Side-chain replacements in a minibinder against a Yarrowia Alba-like protein

The target was the DNA/RNA-binding protein Alba-like domain-containing protein from Yarrowia.

Target sequence: MTDTKQITNNSSIHDTVEQSHKQLLADHQVKLSATGKGCTKIITVVQLVKQLAGNKGDENGKTIFQYNRISSNDSGDKPAPQLDIVLSLAQVAELDTPEWTLQTELPVHPKKTKKSKKA

Starting binder sequence: MDYRALYALDRALYSILERFKSGEISFEEAKRELREVLNRVKGEMSEEDRENFYDLMLRIMEAMRQ

Backbone model:
């Protein structure tokens, strides 16, 4: 069972990134959640996790799938946005639904390699 | 790994979101500030990453208005 990491404005970016990266590699998936003002922190954390994974040179970065879900959290006195993010080394069919948005890399479009035709 | 540019990004984004939520800046002002902050990290983040980041931040701010 994979625990969802709760990100607050007070969360340590370094520690959260390190833990999330280790979990991504170990479980091939990591789930993070934030509400309100923590939503900027989670986006930054996720970006760093993706860069760390690509920076190791193990796999190219295009193998990390990011699913985002934005919703409203009513647990406090007034509604606040909630952002849930799942990073995964593979596509997750259960998240292919309207409330989750798959943030994919743009298709790799290598420089036009126009081979000469035999001519 | 040197996270300093992305730590600065985090602090700037928090400030933008906090001021937008409090009404101190408008949605248009927040978008403008967000663009400027992301432009400062173009050496650390690809254009694709910055555009995805921008879009996600806009969706968060839109949710805050609702």
């Amino acid at each position: 069972m994979t625990d969802t990491k709760q990100i607050t404005n007070n969360s340590s970016i370094h520690d959260t990134v390190e833990q999330s990266h280790k979990q991504l590699l170990a479980d091939h998936q990591v789930k993070l959640s934030a509400t309100g003002k923590g939503c900027t922190k989670i986006i930054t954390v996720v970006q760093l996790v993706k860069q760390l994974a690509g920076n190791k040179g193990d796999e190219n970065g295009k193998t990390i799938f990011q699913y985002n879900r934005i919703s409203s959290n009513d647990s406090g006195d007034k509604p606040a946005p909630q952002l849930d993010i799942v990073l995964s080394l593979a596509q997750v069919a259960e998240l292919d639904t309207p409330e989750w948005t798959l943030q994919t890399e743009l298709p790799v479009h290598p420089k036009k390699t126009k081979k000469s035709k035999k001519a | 790994m040197d996270y300093r540019a992305l730590y600065a990004l985090d602090r700037a984004l928090y400030s933008i979101l906090e001021r937008f939520k409090s009404g101190e800046i408008s949605f248009e002002e927040a978008k403008r500030e967000l663009r400027e902050v992301l432009n400062r990290v173009k050496g650390e983040m690809s254009e694709e990453d910055r555009e995805n980041f921008y879009d996600l931040m806009l969706r968060i701010m839109e949710a805050m208005r609702q």

All structures and binding effects described here were predicted by computation, and none was measured in the laboratory.

Swapped into the starting design, which served as the parent, the replacement L56F severely impaired predicted binding. L56, in the binder's third helix, had packed against target residues I43, N68 and L83. The mutant could not be placed reliably on the target, suggesting that a rigid aromatic ring fitted poorly where the branched leucine had sat.

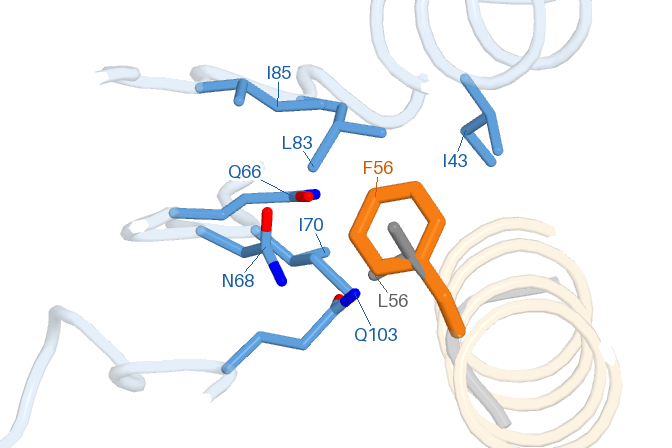
L56F overlaid on the parent's pose near target I43, N68 and L83, with the old side chain gray, the new one orange and target residues blue. These views use one predicted model apiece and draw its polar contacts as dashes; the text counts only contacts that most of the models share.

With L56W in place, modelled binding was far weaker than for the parent. Again no dependable pose emerged. Tryptophan is larger still than phenylalanine, so hydrophobic character alone apparently did not satisfy this site.

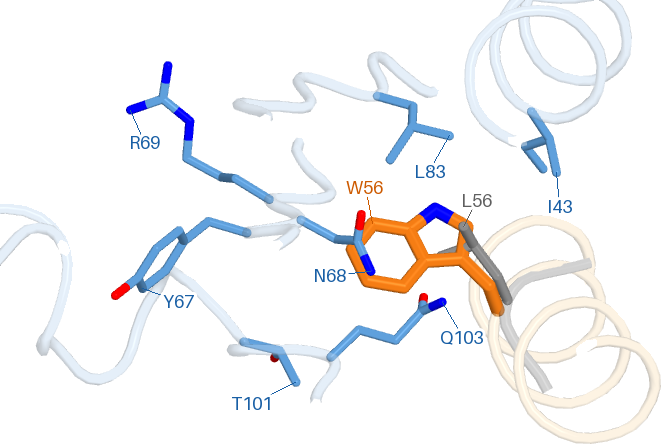
L56W overlaid on the parent's pose beside target I43, N68 and L83.

When Y7Q, D49E and L56F were introduced together, predicted binding declined steeply. In the parent, Y7 lay against target I13, and D49 hydrogen-bonded to target Q47. The mutant's position was uncertain, and since L56F had been similarly damaging alone, little could be learned about its companions.

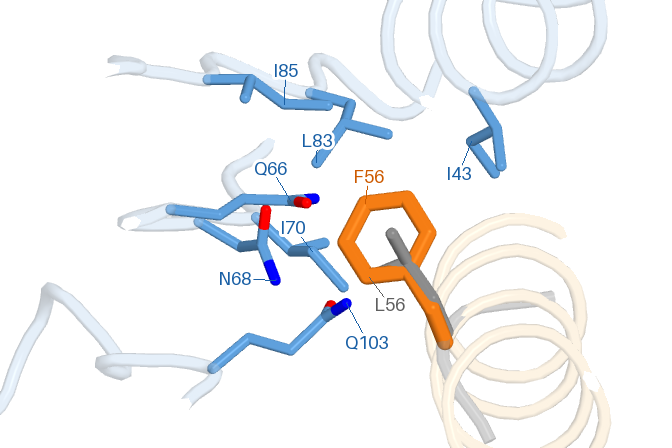
L56F from the triple mutant, overlaid on the parent's pose near target I43, N68 and L83.

The replacement N52S likely meant worse binding. N52, in the third helix, had rested on target Q103. Serine is polar but shorter and may have lacked the reach, although the mutant gave no trustworthy pose in which to check this.

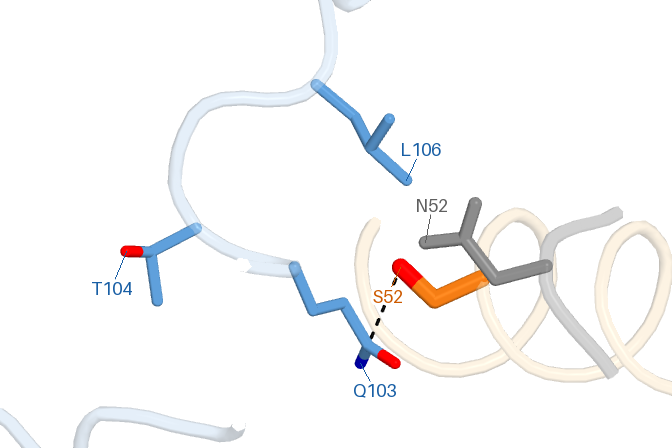
N52S with target Q103, T104 and L106.

Together, L17K, D49F and L56Q made the binder much worse in the prediction. They put a charge where L17 had touched target T40, removed the carboxylate that bonded to target Q47, and placed a polar amide at the site facing target I43 and L83. Any of these could have been costly, and with no settled pose their effects could not be separated.

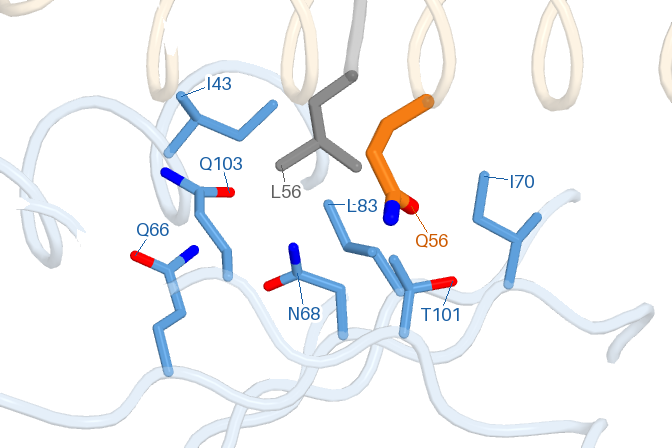
L56Q among target I43, N68, I70 and L83.

For E44Y, computed binding was down. E44, at the end of the second helix, had hydrogen-bonded to target Q51 through its backbone. Tyrosine has the same backbone groups, so that contact did not explain the decline, and the mutant's placement remained unclear.

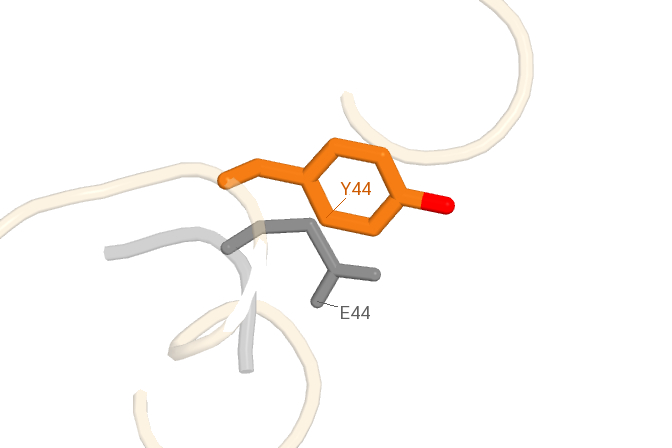
E44Y, with no target residue close enough to be drawn.

Swapped into the parent's first helix, D10Q, Y14H and E18D impaired predicted binding. D10 had formed a salt bridge with target K41, Y14 had packed on target N9 and K37, and E18 had also touched K37. The mutant had no convincing pose. Neutral glutamine cannot form a salt bridge, and the other two side chains were shortened, so lost charge and lost reach were both plausible causes.

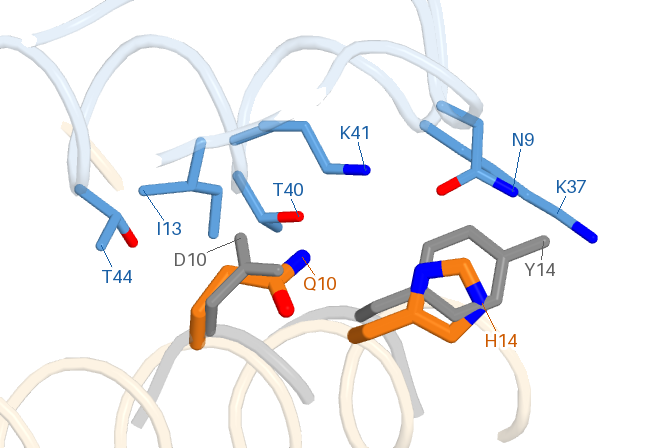
D10Q and Y14H facing target N9, I13, K37 and K41.

With L6I in place, modelled binding was about the same as for the parent, which was retained. Isoleucine packed on target L48 as leucine had, consistent with an exchange between hydrophobic side chains of equal size. Elsewhere, the salt bridge from D10 to target K41 and the contacts of E18 with target K37 and M57 with target T40 disappeared without evident cost.

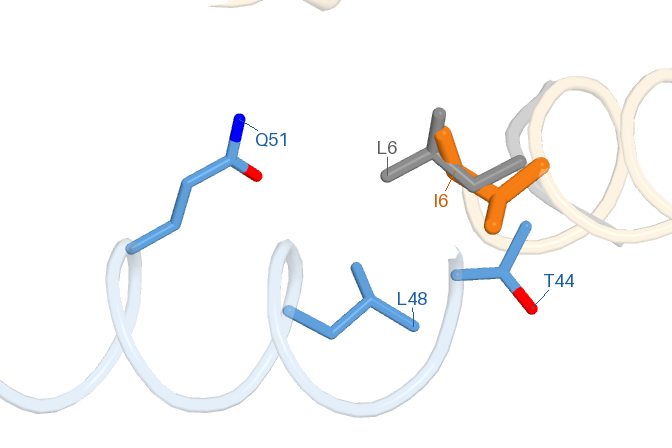
L6I beside target T44, L48 and Q51.

When L17M and F53Y were introduced, predicted binding improved, and this mutant became the parent. M17, in the first helix, kept leucine's contact with target T40 and also reached K37. Y53, in the third, kept phenylalanine's contact with target I43, added packing on Q103, and hydrogen-bonded to Q47 and Q66. Its hydroxyl seemed suited to a spot where a hydrophobic residue bordered several glutamines, although neither replacement was tested alone. D49 also gained a hydrogen bond to target Q103, while the D10 salt bridge and the contact of L56 with target I43 were lost.

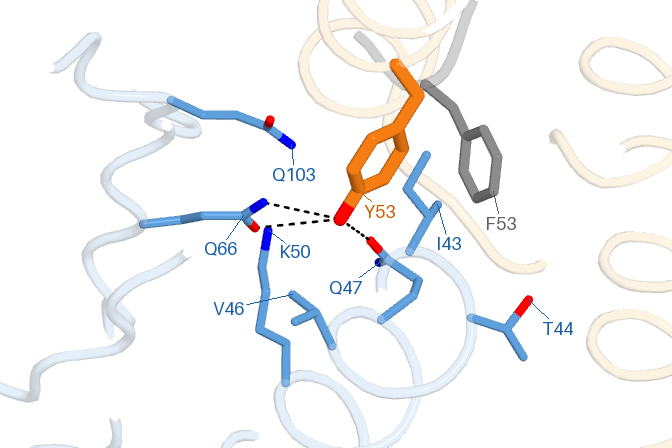
F53Y among target I43, Q47, Q66 and Q103.

The replacement D49Y likely meant far worse binding. In the new parent, D49 hydrogen-bonded to target Q47 and Q103 and formed a salt bridge with K50. Tyrosine merely lay against target K50 and Q51, and the binder's Y53 exchanged its bonds to target Q47 and Q66 for one to T44. This polar, positively charged patch appeared to prefer a carboxylate to a neutral ring.

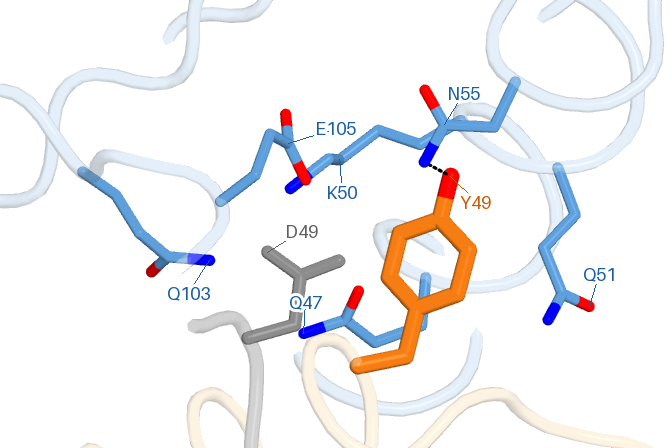
D49Y near target Q47, K50, Q51 and Q103.

The combination of Y3N, M45A and Y53E made the binder bind much worse in the model, and no reliable complex was obtained. Y3 had covered target L48, the loop residue M45 had touched target Q47, and Y53 had packed on target I43. Each replacement removed nonpolar surface, and Y53E also brought a charge toward an isoleucine, but their shares of the loss were unknown.

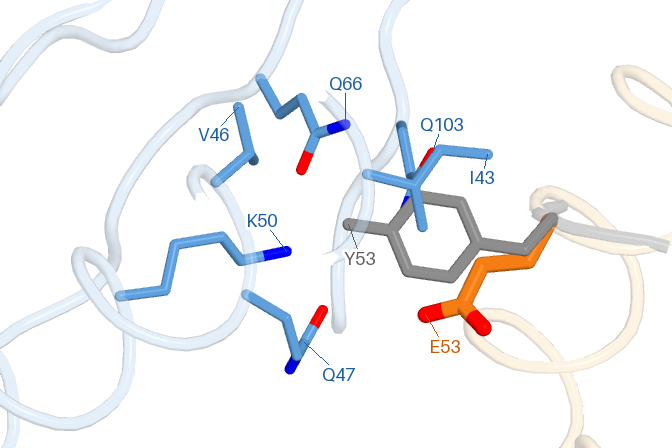
Y53E overlaid on the parent's pose near target I43, Q47 and Q66.

For L6V with L56Y, computed binding was sharply down. In this parent, L6 touched target Q47 and L48, and L56 touched target N68 and I70. The mutant's pose was unresolved. The smaller valine may have contributed, but the result matched the earlier behavior of aromatic rings at position 56.

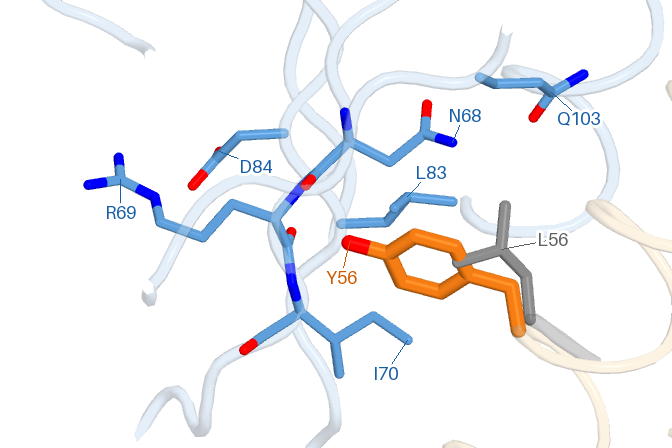
L56Y overlaid on the parent's pose beside target N68, I70 and L83.

Swapped into the parent, L13M, L34V and D49E boosted predicted binding, and all three were carried forward. M13 packed on target T40 as leucine had, and position 34, in the second helix, made no lasting target contact before or after. The longer E49 kept the hydrogen bond to target Q47 and packed against it, but gave up the links to Q103 and K50. Y53 shifted its hydrogen bonding from target Q47 and Q66 to T44, while L56 regained target I43 and I60 gained target L83. Better seating of the third helix may have helped, but no single replacement could be credited.

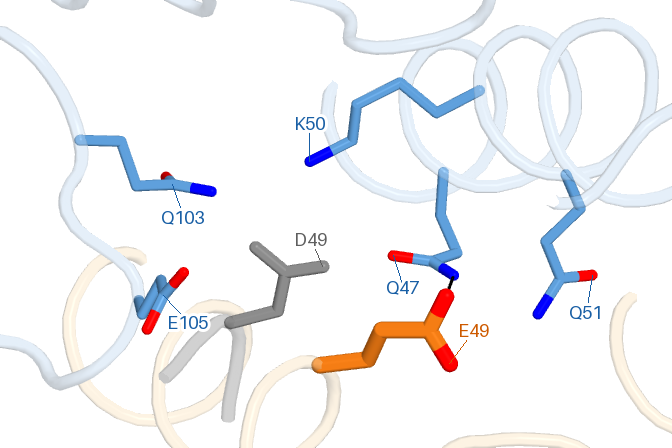
D49E with target Q47, K50 and Q103.

With E49K and E51T in place, modelled binding was far weaker than for the parent. K49 lay against target Q47, K50 and Q51 but lacked glutamate's hydrogen bond to Q47, and the backbone bond from E44 to target Q51 also vanished. Position 51 of the binder had no persistent contact with either side chain. Placing a positive charge beside target K50 was therefore the likelier cause, though it was not isolated.

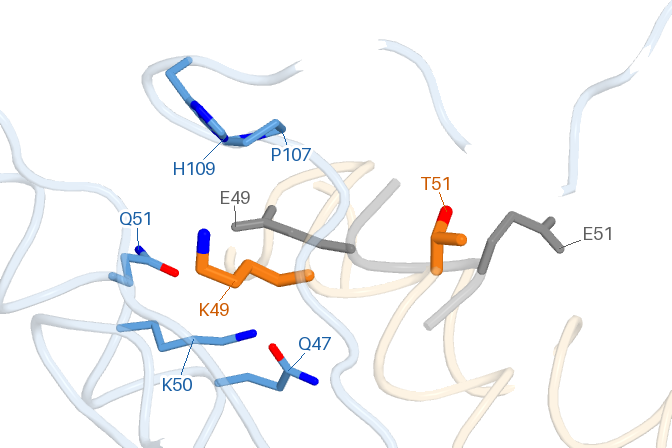
E49K and E51T near target Q47, K50 and Q51.

When E44Y, L56V and I60V were introduced, predicted binding declined. Y44 preserved the backbone bond to target Q51. V56 kept target I43 but traded N68 for L83, and V60 kept target P81 while losing C39 and L83. The shorter side chains may have underfilled this largely hydrophobic surface, although E44Y had already been unfavorable alone and could have accounted for the decline.

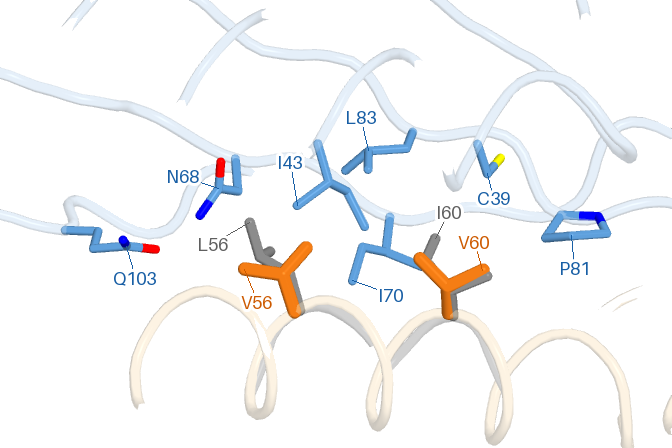
L56V and I60V against target C39, I43, P81 and L83.

The replacement L6F likely meant better binding, and this mutant became the parent. Leucine had touched only target L48, whereas phenylalanine spanned T44 and L48. Nearby, M1 gained target L52, Y3 gained target V17, and D10 recovered its salt bridge with target K41 while leaving T44. Since isoleucine had made little difference here, the benefit probably came from the ring covering more of the target helix.

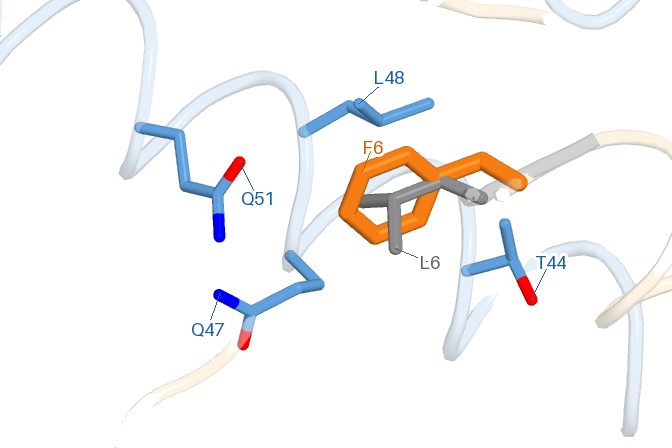
L6F beside target T44, Q47 and L48.

Together, Y14S, E48I and L58P made the binder far worse in the prediction. Y14 had packed on target N9 and K37, whereas serine only grazed K37 and T40. E48 had lain against target E105 and L106 and hydrogen-bonded to the L106 backbone, but isoleucine touched only P107. Position 58 stayed out of steady contact, yet proline could have distorted the third helix. The D10 salt bridge and the E44 backbone bond were also lost, leaving several possible causes.

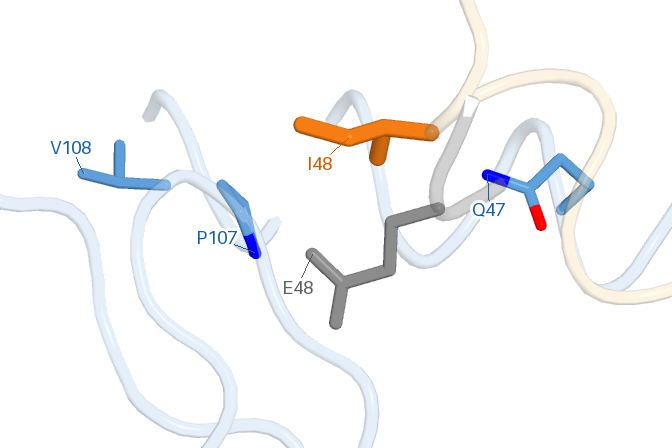
E48I near target Q47, P107 and V108, with the parent overlaid on the mutant's pose.

The best design overall carried L6F, L13M, L17M, L34V, D49E and F53Y. It was predicted to bind far better than the starting design, with a confidently modelled interface.

Final binder sequence: MDYRAFYALDRAMYSIMERFKSGEISFEEAKREVREVLNRVKGEMSEEERENYYDLMLRIMEAMRQ

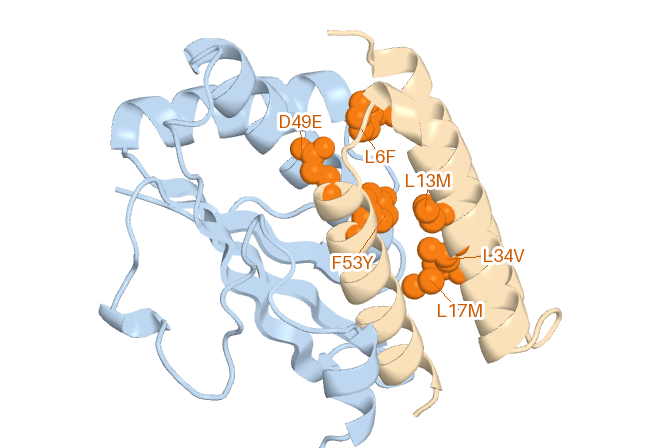
The final complex, with the target pale blue, the binder pale orange and side chains that differ from the start as orange spheres.

The predictions favored a binder that covered the target helix from C39 to Q51 using its own first and third helices. In the first, they favored phenylalanine at position 6 over target T44 and L48. The best design also placed Y3 against target I13, V17 and L48, D10 opposite target K41, Y14 by target K37, and M13 and M17 on target T40, although none of these was tested singly.

In the third helix, the predictions favored leucine at 56 against target I43 and N68, an acidic residue at 49 toward target Q47, and asparagine over serine at 52 by target Q103. Less directly, they supported tyrosine at 53 for both packing and hydrogen bonding, isoleucine at 60 on target C39, P81 and L83, and glutamate at 48 by the target's L106 backbone. The clearest things to avoid were aromatic rings at 56 and tyrosine at 49 or 44. Lysine at 49, smaller or polar residues at 56, and proline within the third helix were also suspect, though each appeared only alongside other replacements.